Antibody variants against an AlpA family transcriptional regulator

The target was an AlpA family transcriptional regulator from Lentibacter algarum.

Target sequence: MSKITYIALDKVLNRVDGSKSTIYAKMGEGLFPSSIKIGDRRVVWIEHEIDAMTRAYLSCPSQEELKAIVKTLETKRLEVEVSDVR

Starting antibody Fv, numbered sequentially along each chain: VH: QVQLQESGPGLVAPSQSLSITCTVSGFSLSSRSVNWVRQPPGKGLEWLGMIRSSGTTTYNSALKSRLSISKDNSKSQVFLKMNSLHTDDTARYYCARLHISFMDYWGQGTTLTVSS VL: DIVLTQSPASLSASVGETVTITCRASGNVLIFLAWYQQKQGKSPQLLVYYAFMLADGVPSRFSGSGSGTQYSLKINSLQPEDFGSYYCQHNLILPWTFGGGTKLEIK

Backbone model:
């Protein structure tokens, strides 16, 4: 039904080829999309955002461009999140 | 599954108003945004605007003064109104569902001819 | 508003050829660019999103590339069903705009 899929950290690490500590450091710097907390137990990422990041890396973006891409992906969540609530 | 269907008057005189209805199925207007796009005969696509699940709207800058988009969630209908029609408004009008900021499902479109 | 300029405006090619269509943006669209295919008499269909990602059911002979202000759609080994019009569209910031289109015709 929905084309929006959530994935856990292990699947994120398989796709972006990094460590947990690297991903969390990048999130803190605005260089990687923030995780989403589901309830009190689960932290997930949006699959299409992770795929967008893997493709963006291929264009050798500057750090400024990466931050802009991440900010844009996160802003679009607010639009999708508002659309999906009801 | 997901479907969108446009219906409109077909032929309208200049200076009159257009009203086109987009009827959707397979998804809820309370959870998805819908776009309007038009295509003049033999020409390219022009984004007209959208209505979000919340009911807020955004319009093409050049047409904003003449456009109004609204919806009825319970009837699964989105409405496009355009005032002060010109012959240049002759086009095929599409509605399309927004998914991840892209238009993944389109209606077949309905043709509007503006002619005296 | 961001203006998208497609080139070429029209293109003739034979089945089996490889073609490339380009889209230049007046401002950086940061990979937030889509490609749509429109066969004659039909509605547009999403082909590529995030500049690179193929929509569901799109053959692998299609590929998108680019970043910043320069983007391309490449079609390897053209098939008869690939003839039609192609449009780029950005969705970085509102309002969204389409490119002028590229008509791909059989030679």
């Amino acid at each position: 039904m929905s084309k929006i899929t959530y994935i856990a950290l292990d699947k994120v690490l398989n796709r972006v080829d990094g460590s947990k500590s690297t991903i969390y450091a990048k999130m803190g710097e605005g260089l990687f999309p923030s995780s989403i907390k589901i309830g009190d137990r689960r932290v997930v990422w949006i699959e299409h955002e992770i795929d967008a990041m893997t493709r963006a890396y291929l264009s050798c973006p500057s750090q400024e461009e990466l931050k802009a891409i991440v900010k844009t992906l996160e802003t679009k969540r607010l639009e999708v999140e508002v659309s999906d609530v009801r | 599954q997901v479907q969108l269907q446009e219906s409109g008057p077909g032929l309208v005189a200049p200076s009159q108003s257009l009203s086109i209805t987009c009827t959707v199925s397979g998804f809820s207007l309370s959870s998805r945004s819908v776009n309007w796009v038009r295509q003049p005969p033999g020409k390219g696509l022009e984004w007209l605007g959208m209505i979000r699940s919340s009911g807020t709207t955004t319009y093409n800058s050049a047409l904003k003064s003449r456009l109004s988009i609204s919806k009825d969630n319970s009837k699964s209908q989105v409405f496009l109104k355009m005032n002060s029609l010109h012959t240049d408004d002759t086009a095929r009008y599409y509605c399309a569902r927004l998914h991840i900021s892209f238009m993944d499902y389109w209606g077949q479109g309905t043709t509007l001819t503006v002619s005296s | 508003d961001i203006v998208l300029t497609q080139s070429p405006a029209s293109l003739s090619a034979s089945v089996g050829e490889t073609v490339t269509i380009t889209c230049r943006a007046s401002g950086n669209v940061l990979i937030f660019l889509a490609w749509y295919q429109q066969k004659q008499g039909k509605s547009p269909q999403l082909l590529v999103y995030y500049a690179f990602m193929l929509a569901d059911g799109v053959p692998s002979r299609f590929s998108g590339s680019g970043s910043g202000t320069q983007y391309s759609l490449k079609i390897n080994s053209l098939q008869p069903e690939d003839f039609g019009s192609y449009y780029c569209q950005h969705n970085l910031i509102l309002p969204w705009t389409f490119g002028g289109g590229t008509k791909l015709e059989i030679k």

All structures and binding effects described here were inferred by computation, and none was observed in an experiment.

Variant 1. We began with light-chain L30Q, in CDR-L1, where the leucine lay against Glu65 and Ala68 on a target helix. The variant came out behind the starting design in the prediction. It could not be placed reliably on the target, so we had no new contacts to read. A polar amide was probably a poor substitute for a hydrocarbon side chain beside that alanine.

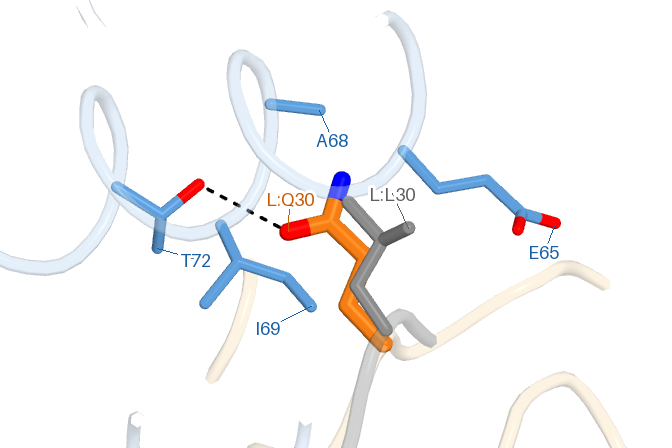
Light-chain L30Q is shown with the old side chain in gray, the new one in orange, and target Glu65, Ala68, Ile69 and Thr72 in blue. The close-ups each come from a single predicted structure, whose polar contacts are dashed; only those that persist from model to model count as bonds in the text.

Variant 2. Next came light-chain Y50F, in CDR-L2. The tyrosine hydrogen-bonded to target His48 and rested against His48, Ala52 and Leu73. In the prediction this one fell behind, and the starting design remained the incumbent, our best so far. Again the binding pose was uncertain. Since only a hydroxyl had been removed, that group may have helped seat the ring.

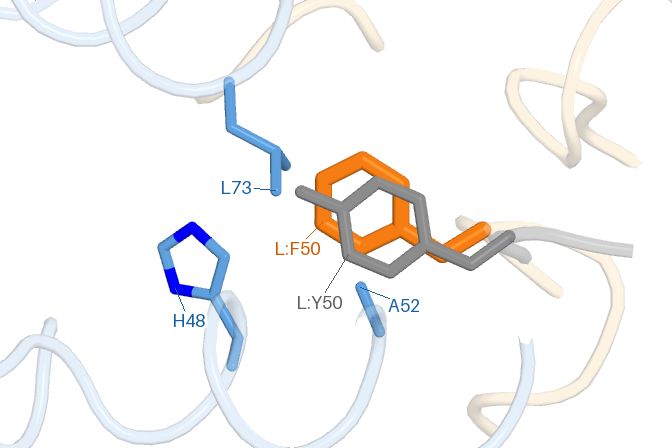
Light-chain Y50F is shown with target His48, Ala52 and Leu73.

Variant 3. In CDR-L3 we had light-chain N91D, at an asparagine whose backbone hydrogen-bonded to target Lys76. The variant came out ahead in the prediction and became the incumbent. Aspartate kept the backbone bond and added a salt bridge to the same lysine. Heavy-chain Ile100 also reached Lys76, while light-chain Leu30 and Ile31 picked up target Ile69 and Ala52, respectively. The likely benefit was a complementary charge supplied with almost no change in shape.

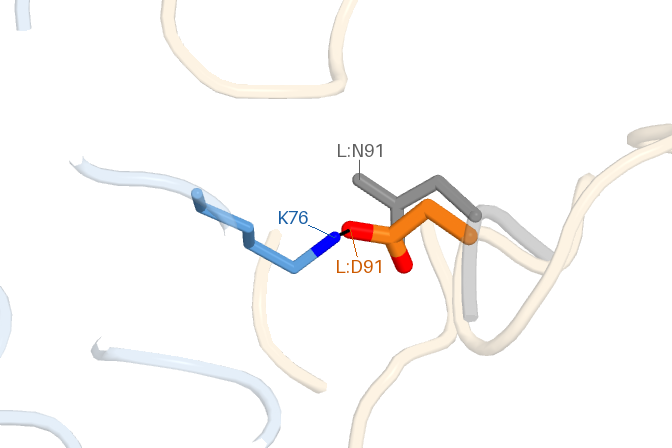
Light-chain N91D is shown with target Lys76.

Variant 4. Light-chain N28D made the same substitution in CDR-L1, where the asparagine hydrogen-bonded to target Glu65. The prediction put it behind the incumbent. The new carboxylate sat close to that of Glu65, and light-chain Ile31 lost touch with target Ala56, although heavy-chain Ser53 gained a hydrogen bond to target Glu81 and heavy-chain Ile100 reached target Val80. Trading a hydrogen-bond donor for a repelling charge probably explained the loss. The same chemistry that suited a lysine partner seemed ill suited to a glutamate.

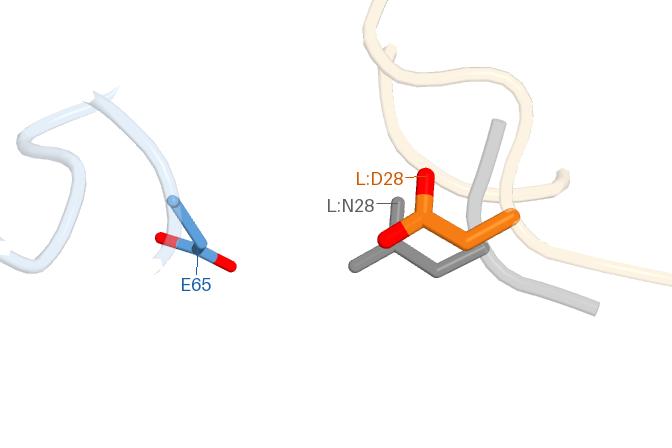
Light-chain N28D is shown with target Glu65.

Variant 5. We returned to CDR-L2 with light-chain M53L, where methionine touched target Asp51. This variant finished ahead in the prediction, so Leu53 joined Asp91 in the light chain of the incumbent. Leucine met target His48 and Ala52 as well as Asp51, and its light-chain neighbors Tyr49, Tyr50 and Phe52 gained contact with target His48, Lys76 and Ala56, respectively. The compact, branched side chain probably let the loop fit the helix more closely. Light-chain Ile31 left target Ala52, and light-chain Tyr50 lost its hydrogen bond to target His48, so that bond alone was an incomplete explanation for the Y50F result.

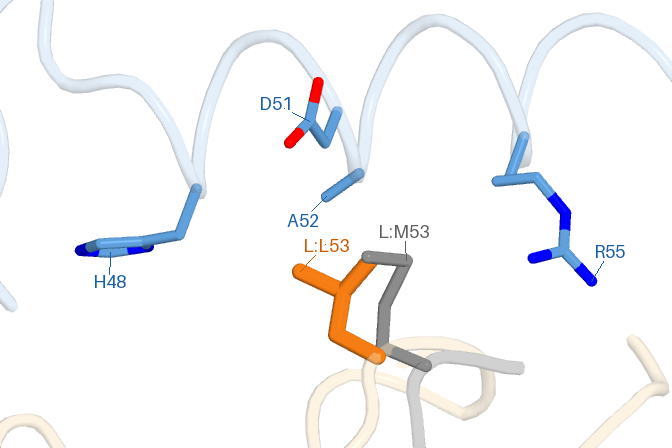
Light-chain M53L is shown with target His48, Asp51, Ala52 and Arg55.

Variant 6. One position earlier, light-chain F52Y changed a ring that lay against target Arg55 and Ala56. It came out about level with the incumbent in the prediction and was not kept. Tyrosine touched the same residues, which suggested that the ring made the contact and the hydroxyl added little.

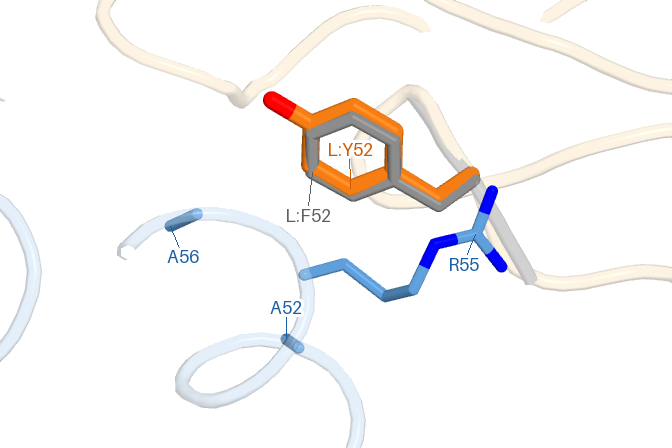
Light-chain F52Y is shown with target Ala52, Arg55 and Ala56.

Variant 7. Heavy-chain Y105E lay at the end of CDR-H3, where tyrosine only grazed target Met1 and Ser2. The prediction showed no real difference, and the incumbent stayed. Glutamate hydrogen-bonded to the backbone of Met1, while light-chain Asp56 lost its contact with that residue. A bond to an exposed chain end may have been worth little, since water could satisfy the same groups.

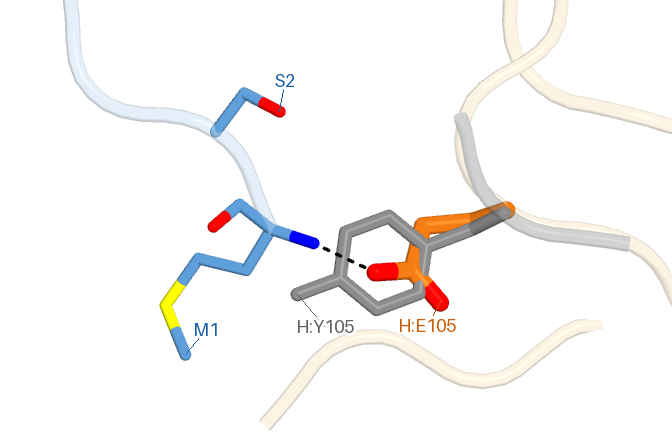
Heavy-chain Y105E is shown with target Met1 and Ser2.

Variant 8. With light-chain L30E we revisited the leucine that now lay against target Glu65, Ala68 and Ile69. This variant came out far behind in the prediction. Glutamate still touched Ala68 and hydrogen-bonded to target Thr72, but gave up Glu65 and Ile69. In the heavy chain, Ser33 and Leu98 lost target Glu79 and Ser101 lost its packing against target Lys76, although His99 gained target Lys3. Together with L30Q, this suggested that the site needed a nonpolar side chain, and a negative charge near Glu65 probably added to the cost.

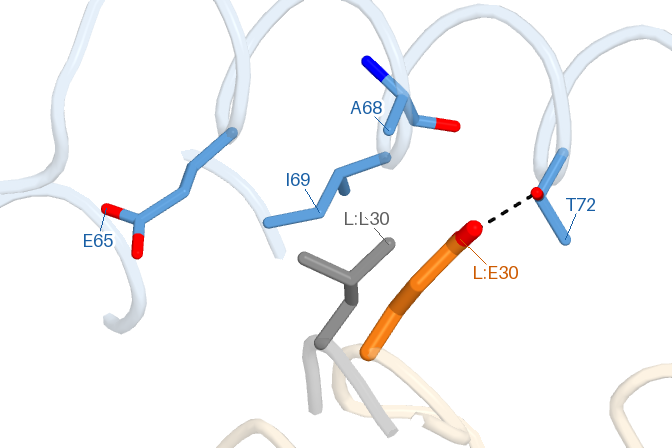
Light-chain L30E is shown with target Glu65, Ala68, Ile69 and Thr72.

Variant 9. Light-chain Y50G removed the side chain of a tyrosine that by then touched target His48, Ala52, Leu73 and Lys76. The prediction left it far behind the incumbent. No dependable arrangement of the complex emerged. The ring had spanned two target helices, so its removal probably left a gap in the middle of the interface, and glycine may also have loosened the loop. Neither the bare ring nor the empty position had matched the whole tyrosine.

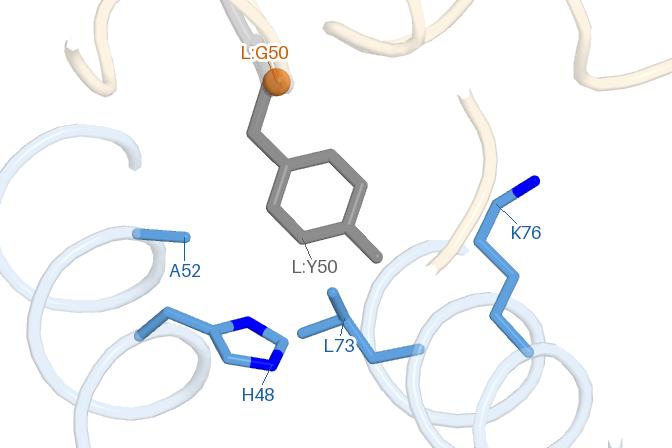
Light-chain Y50G, laid onto the earlier design's pose, is shown with target His48, Ala52, Leu73 and Lys76.

Variant 10. Light-chain D91S replaced the aspartate that held target Lys76 through a backbone hydrogen bond and a salt bridge. In the prediction, serine came out behind. The backbone bond survived but the salt bridge did not; light-chain Leu92 gained target Thr72, and light-chain Leu53 lost target Ala52. Both neutral residues at this position had now trailed aspartate, which pointed to the charge as its advantage.

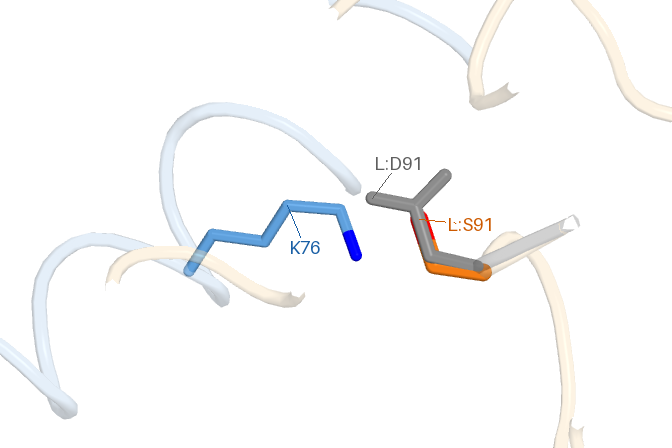
Light-chain D91S is shown with target Lys76.

Variant 11. Heavy-chain Y105H returned to the tyrosine that skimmed target Met1 and Ser2. The variant ran about even with the incumbent in the prediction and was set aside. Histidine only brushed Met1, and a distant backbone hydrogen bond from light-chain Gly64 to target Arg55 disappeared. With tyrosine, glutamate and histidine faring alike, this position seemed too peripheral to matter much.

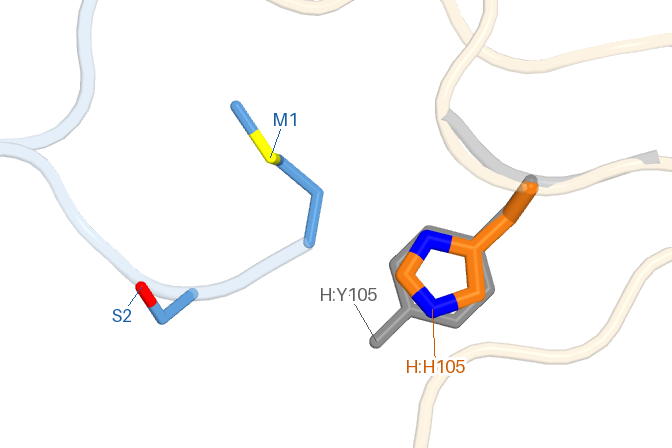
Heavy-chain Y105H is shown with target Met1 and Ser2.

Variant 12. Also in CDR-H3 was heavy-chain H99F, where histidine lay against Met1, Ser2 and Ile4 at the target's N-terminus. It came out ahead in the prediction and became the incumbent, carrying both earlier light-chain mutations. Phenylalanine left Met1, kept Ser2 and Ile4, and reached target Lys3 and Asp84. Heavy-chain Asp104 also gained a hydrogen bond to Ser2. A larger, less polar ring probably suited Ile4 and the hydrocarbon stem of Lys3, while bridging the target's two terminal segments.

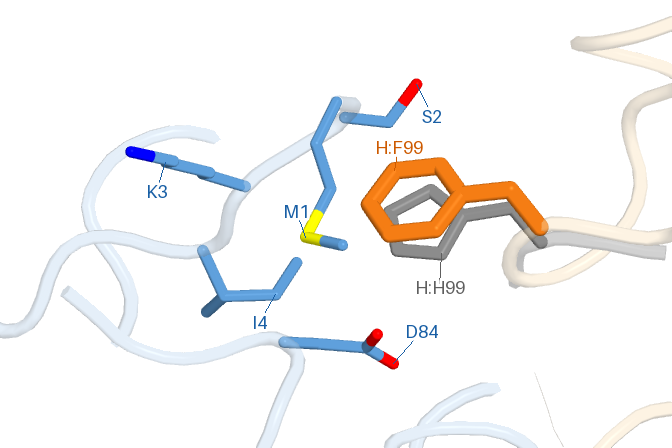
Heavy-chain H99F is shown with target Met1, Ser2, Lys3, Ile4 and Asp84.

Variant 13. Light-chain L53F put an aromatic ring where leucine touched target His48 and Asp51. Here the prediction placed the variant behind. Phenylalanine kept Asp51 but exchanged His48 for target Arg55. Light-chain Tyr50 regained its hydrogen bond to His48, light-chain Gly66 made a backbone bond to Arg55, and light-chain Ile31 moved from target Ile69 to Ala52. Meanwhile, heavy-chain Arg32 and Phe99 both lost target Asp84, the former giving up a salt bridge. The ring may have shifted the whole antibody. Like methionine, it missed His48, so leucine's shape seemed to count for more than size.

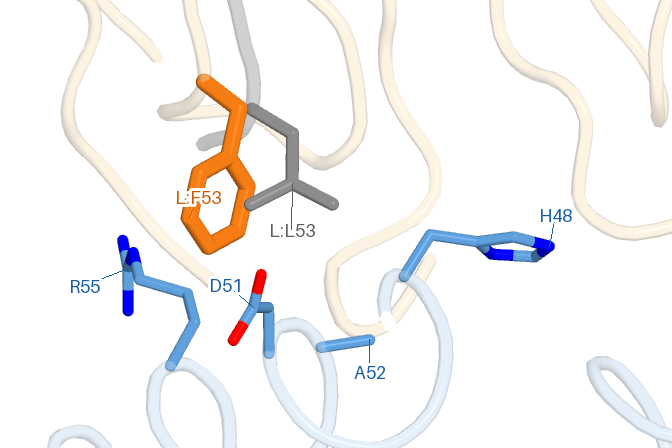
Light-chain L53F is shown with target His48, Asp51, Ala52 and Arg55.

Variant 14. Heavy-chain D104E lengthened a CDR-H3 aspartate that touched and hydrogen-bonded to target Ser2. The prediction had it neither ahead nor behind, so aspartate stayed. Glutamate kept those interactions and added a bond to the Ser2 backbone. Light-chain Asp56 also reached Ser2, but heavy-chain Phe99 lost target Asp84. The gains and the loss may simply have canceled.

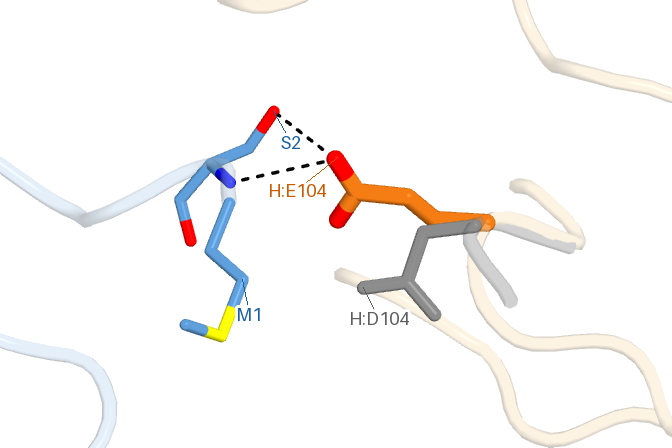
Heavy-chain D104E is shown with target Met1 and Ser2.

Variant 15. Light-chain D56E lengthened another aspartate, this one in CDR-L2 and only faintly in contact with target Met1, Ser2, Lys3 and Arg86. The result was roughly a tie in the prediction, leaving the incumbent in place. Glutamate lay against Met1 and formed a salt bridge with Arg86, and heavy-chain Phe99 and light-chain Tyr49 also reached Met1. The contacts alone did not explain the tie. Possibly the target's chain ends were too mobile to make useful anchors.

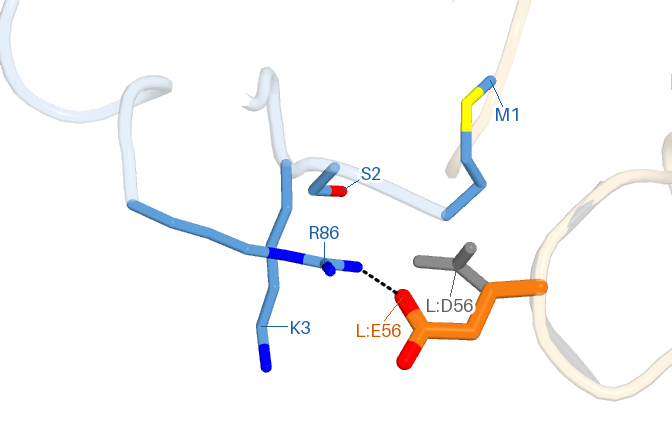
Light-chain D56E is shown with target Met1, Ser2, Lys3 and Arg86.

Variant 16. Light-chain N28F brought us back to the asparagine that hydrogen-bonded to target Glu65. This variant ended up behind in the prediction. The ring found no lasting partner on the target, and light-chain Ile31 lost target Ala56, although heavy-chain Ile100 gained target Ile4 and light-chain Leu92 gained target Thr72. Neither phenylalanine nor aspartate could donate asparagine's hydrogen bond, which was the likely common cost.

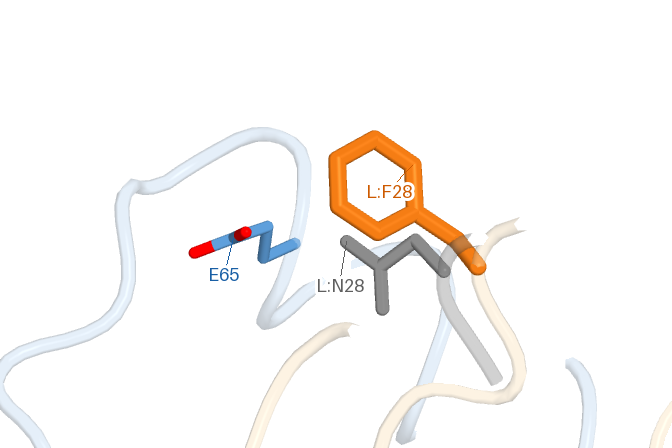
Light-chain N28F is shown with target Glu65.

Variant 17. In CDR-H1, heavy-chain S31Y enlarged a serine that touched target Glu81. It came out about level in the prediction and was not carried forward. Tyrosine touched the same glutamate and nothing more, so its extra bulk probably faced solvent.

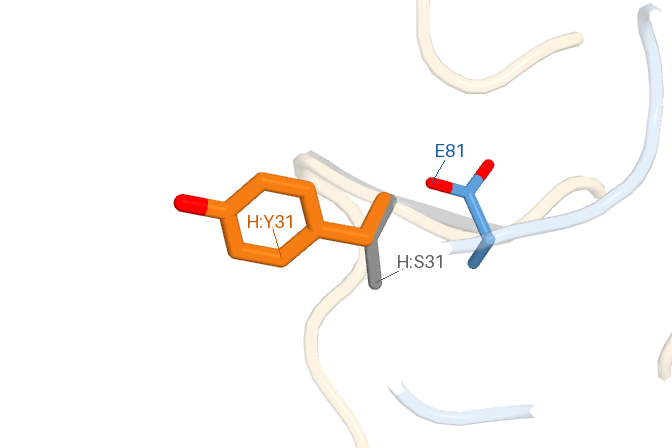
Heavy-chain S31Y is shown with target Glu81.

Variant 18. Heavy-chain S31R placed a positive charge at that same serine beside target Glu81. The prediction again showed little change, and the incumbent stood. Arginine touched Glu81 without forming a salt bridge, and the backbone bond from light-chain Gly64 to target Arg55 was lost. An opposite charge nearby was apparently not enough at this seemingly exposed position.

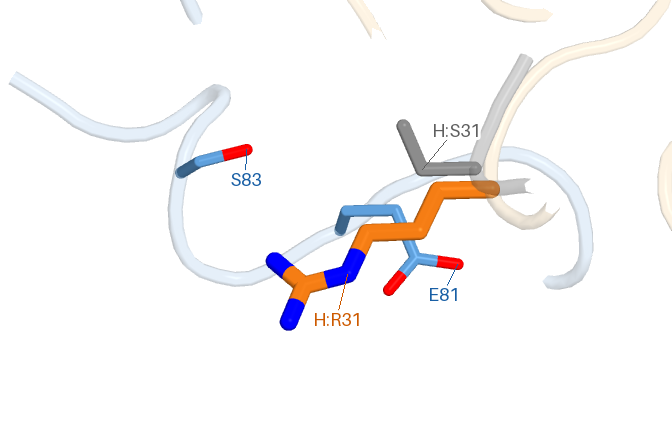
Heavy-chain S31R is shown with target Glu81 and Ser83.

The best design overall was variant 12, which combined light-chain N91D+M53L with heavy-chain H99F. It came out far ahead of the starting design in the prediction, and its interface was modelled with confidence.

Final sequence: VH: QVQLQESGPGLVAPSQSLSITCTVSGFSLSSRSVNWVRQPPGKGLEWLGMIRSSGTTTYNSALKSRLSISKDNSKSQVFLKMNSLHTDDTARYYCARLFISFMDYWGQGTTLTVSS VL: DIVLTQSPASLSASVGETVTITCRASGNVLIFLAWYQQKQGKSPQLLVYYAFLLADGVPSRFSGSGSGTQYSLKINSLQPEDFGSYYCQHDLILPWTFGGGTKLEIK

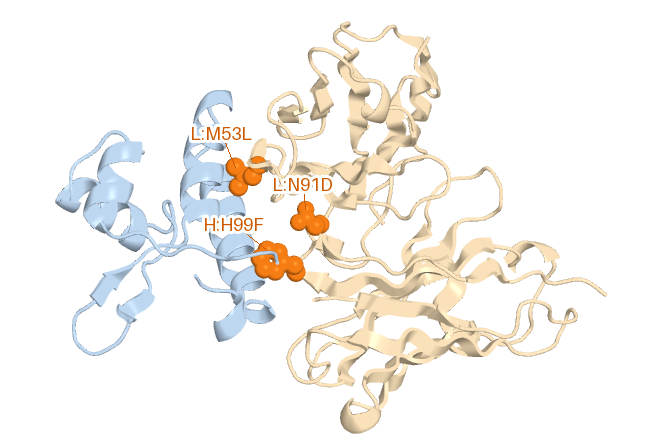
The whole final complex is shown with the target in pale blue, the binder in pale orange, and the side chains that differ from the start as orange spheres.

So what did this target want from a binder? The predictions favored a largely nonpolar light-chain surface over its helices: leucine at 30 against target Ala68 and Ile69, a complete tyrosine at 50 between target His48 and Leu73, and leucine at 53 against target His48 and Asp51. Light-chain Phe32 also lay along target Ile69, Thr72, Leu73 and Lys76, though it was never varied. Around that surface, the predictions favored aspartate at light-chain 91 to pair with target Lys76, asparagine at light-chain 28 to donate a hydrogen bond to target Glu65, and phenylalanine at heavy-chain 99 against target Ile4 and its neighbors.

The changes to avoid, by the same predictions, were acids near target Glu65, polar side chains at light-chain 30, any trimming of light-chain Tyr50, loss of the charge at light-chain 91, and phenylalanine at light-chain 28 or 53. Heavy-chain 31, 104 and 105 and light-chain 52 and 56 tolerated the substitutions tried, but even new hydrogen bonds and a salt bridge to the target's chain ends brought no clear gain in predicted binding.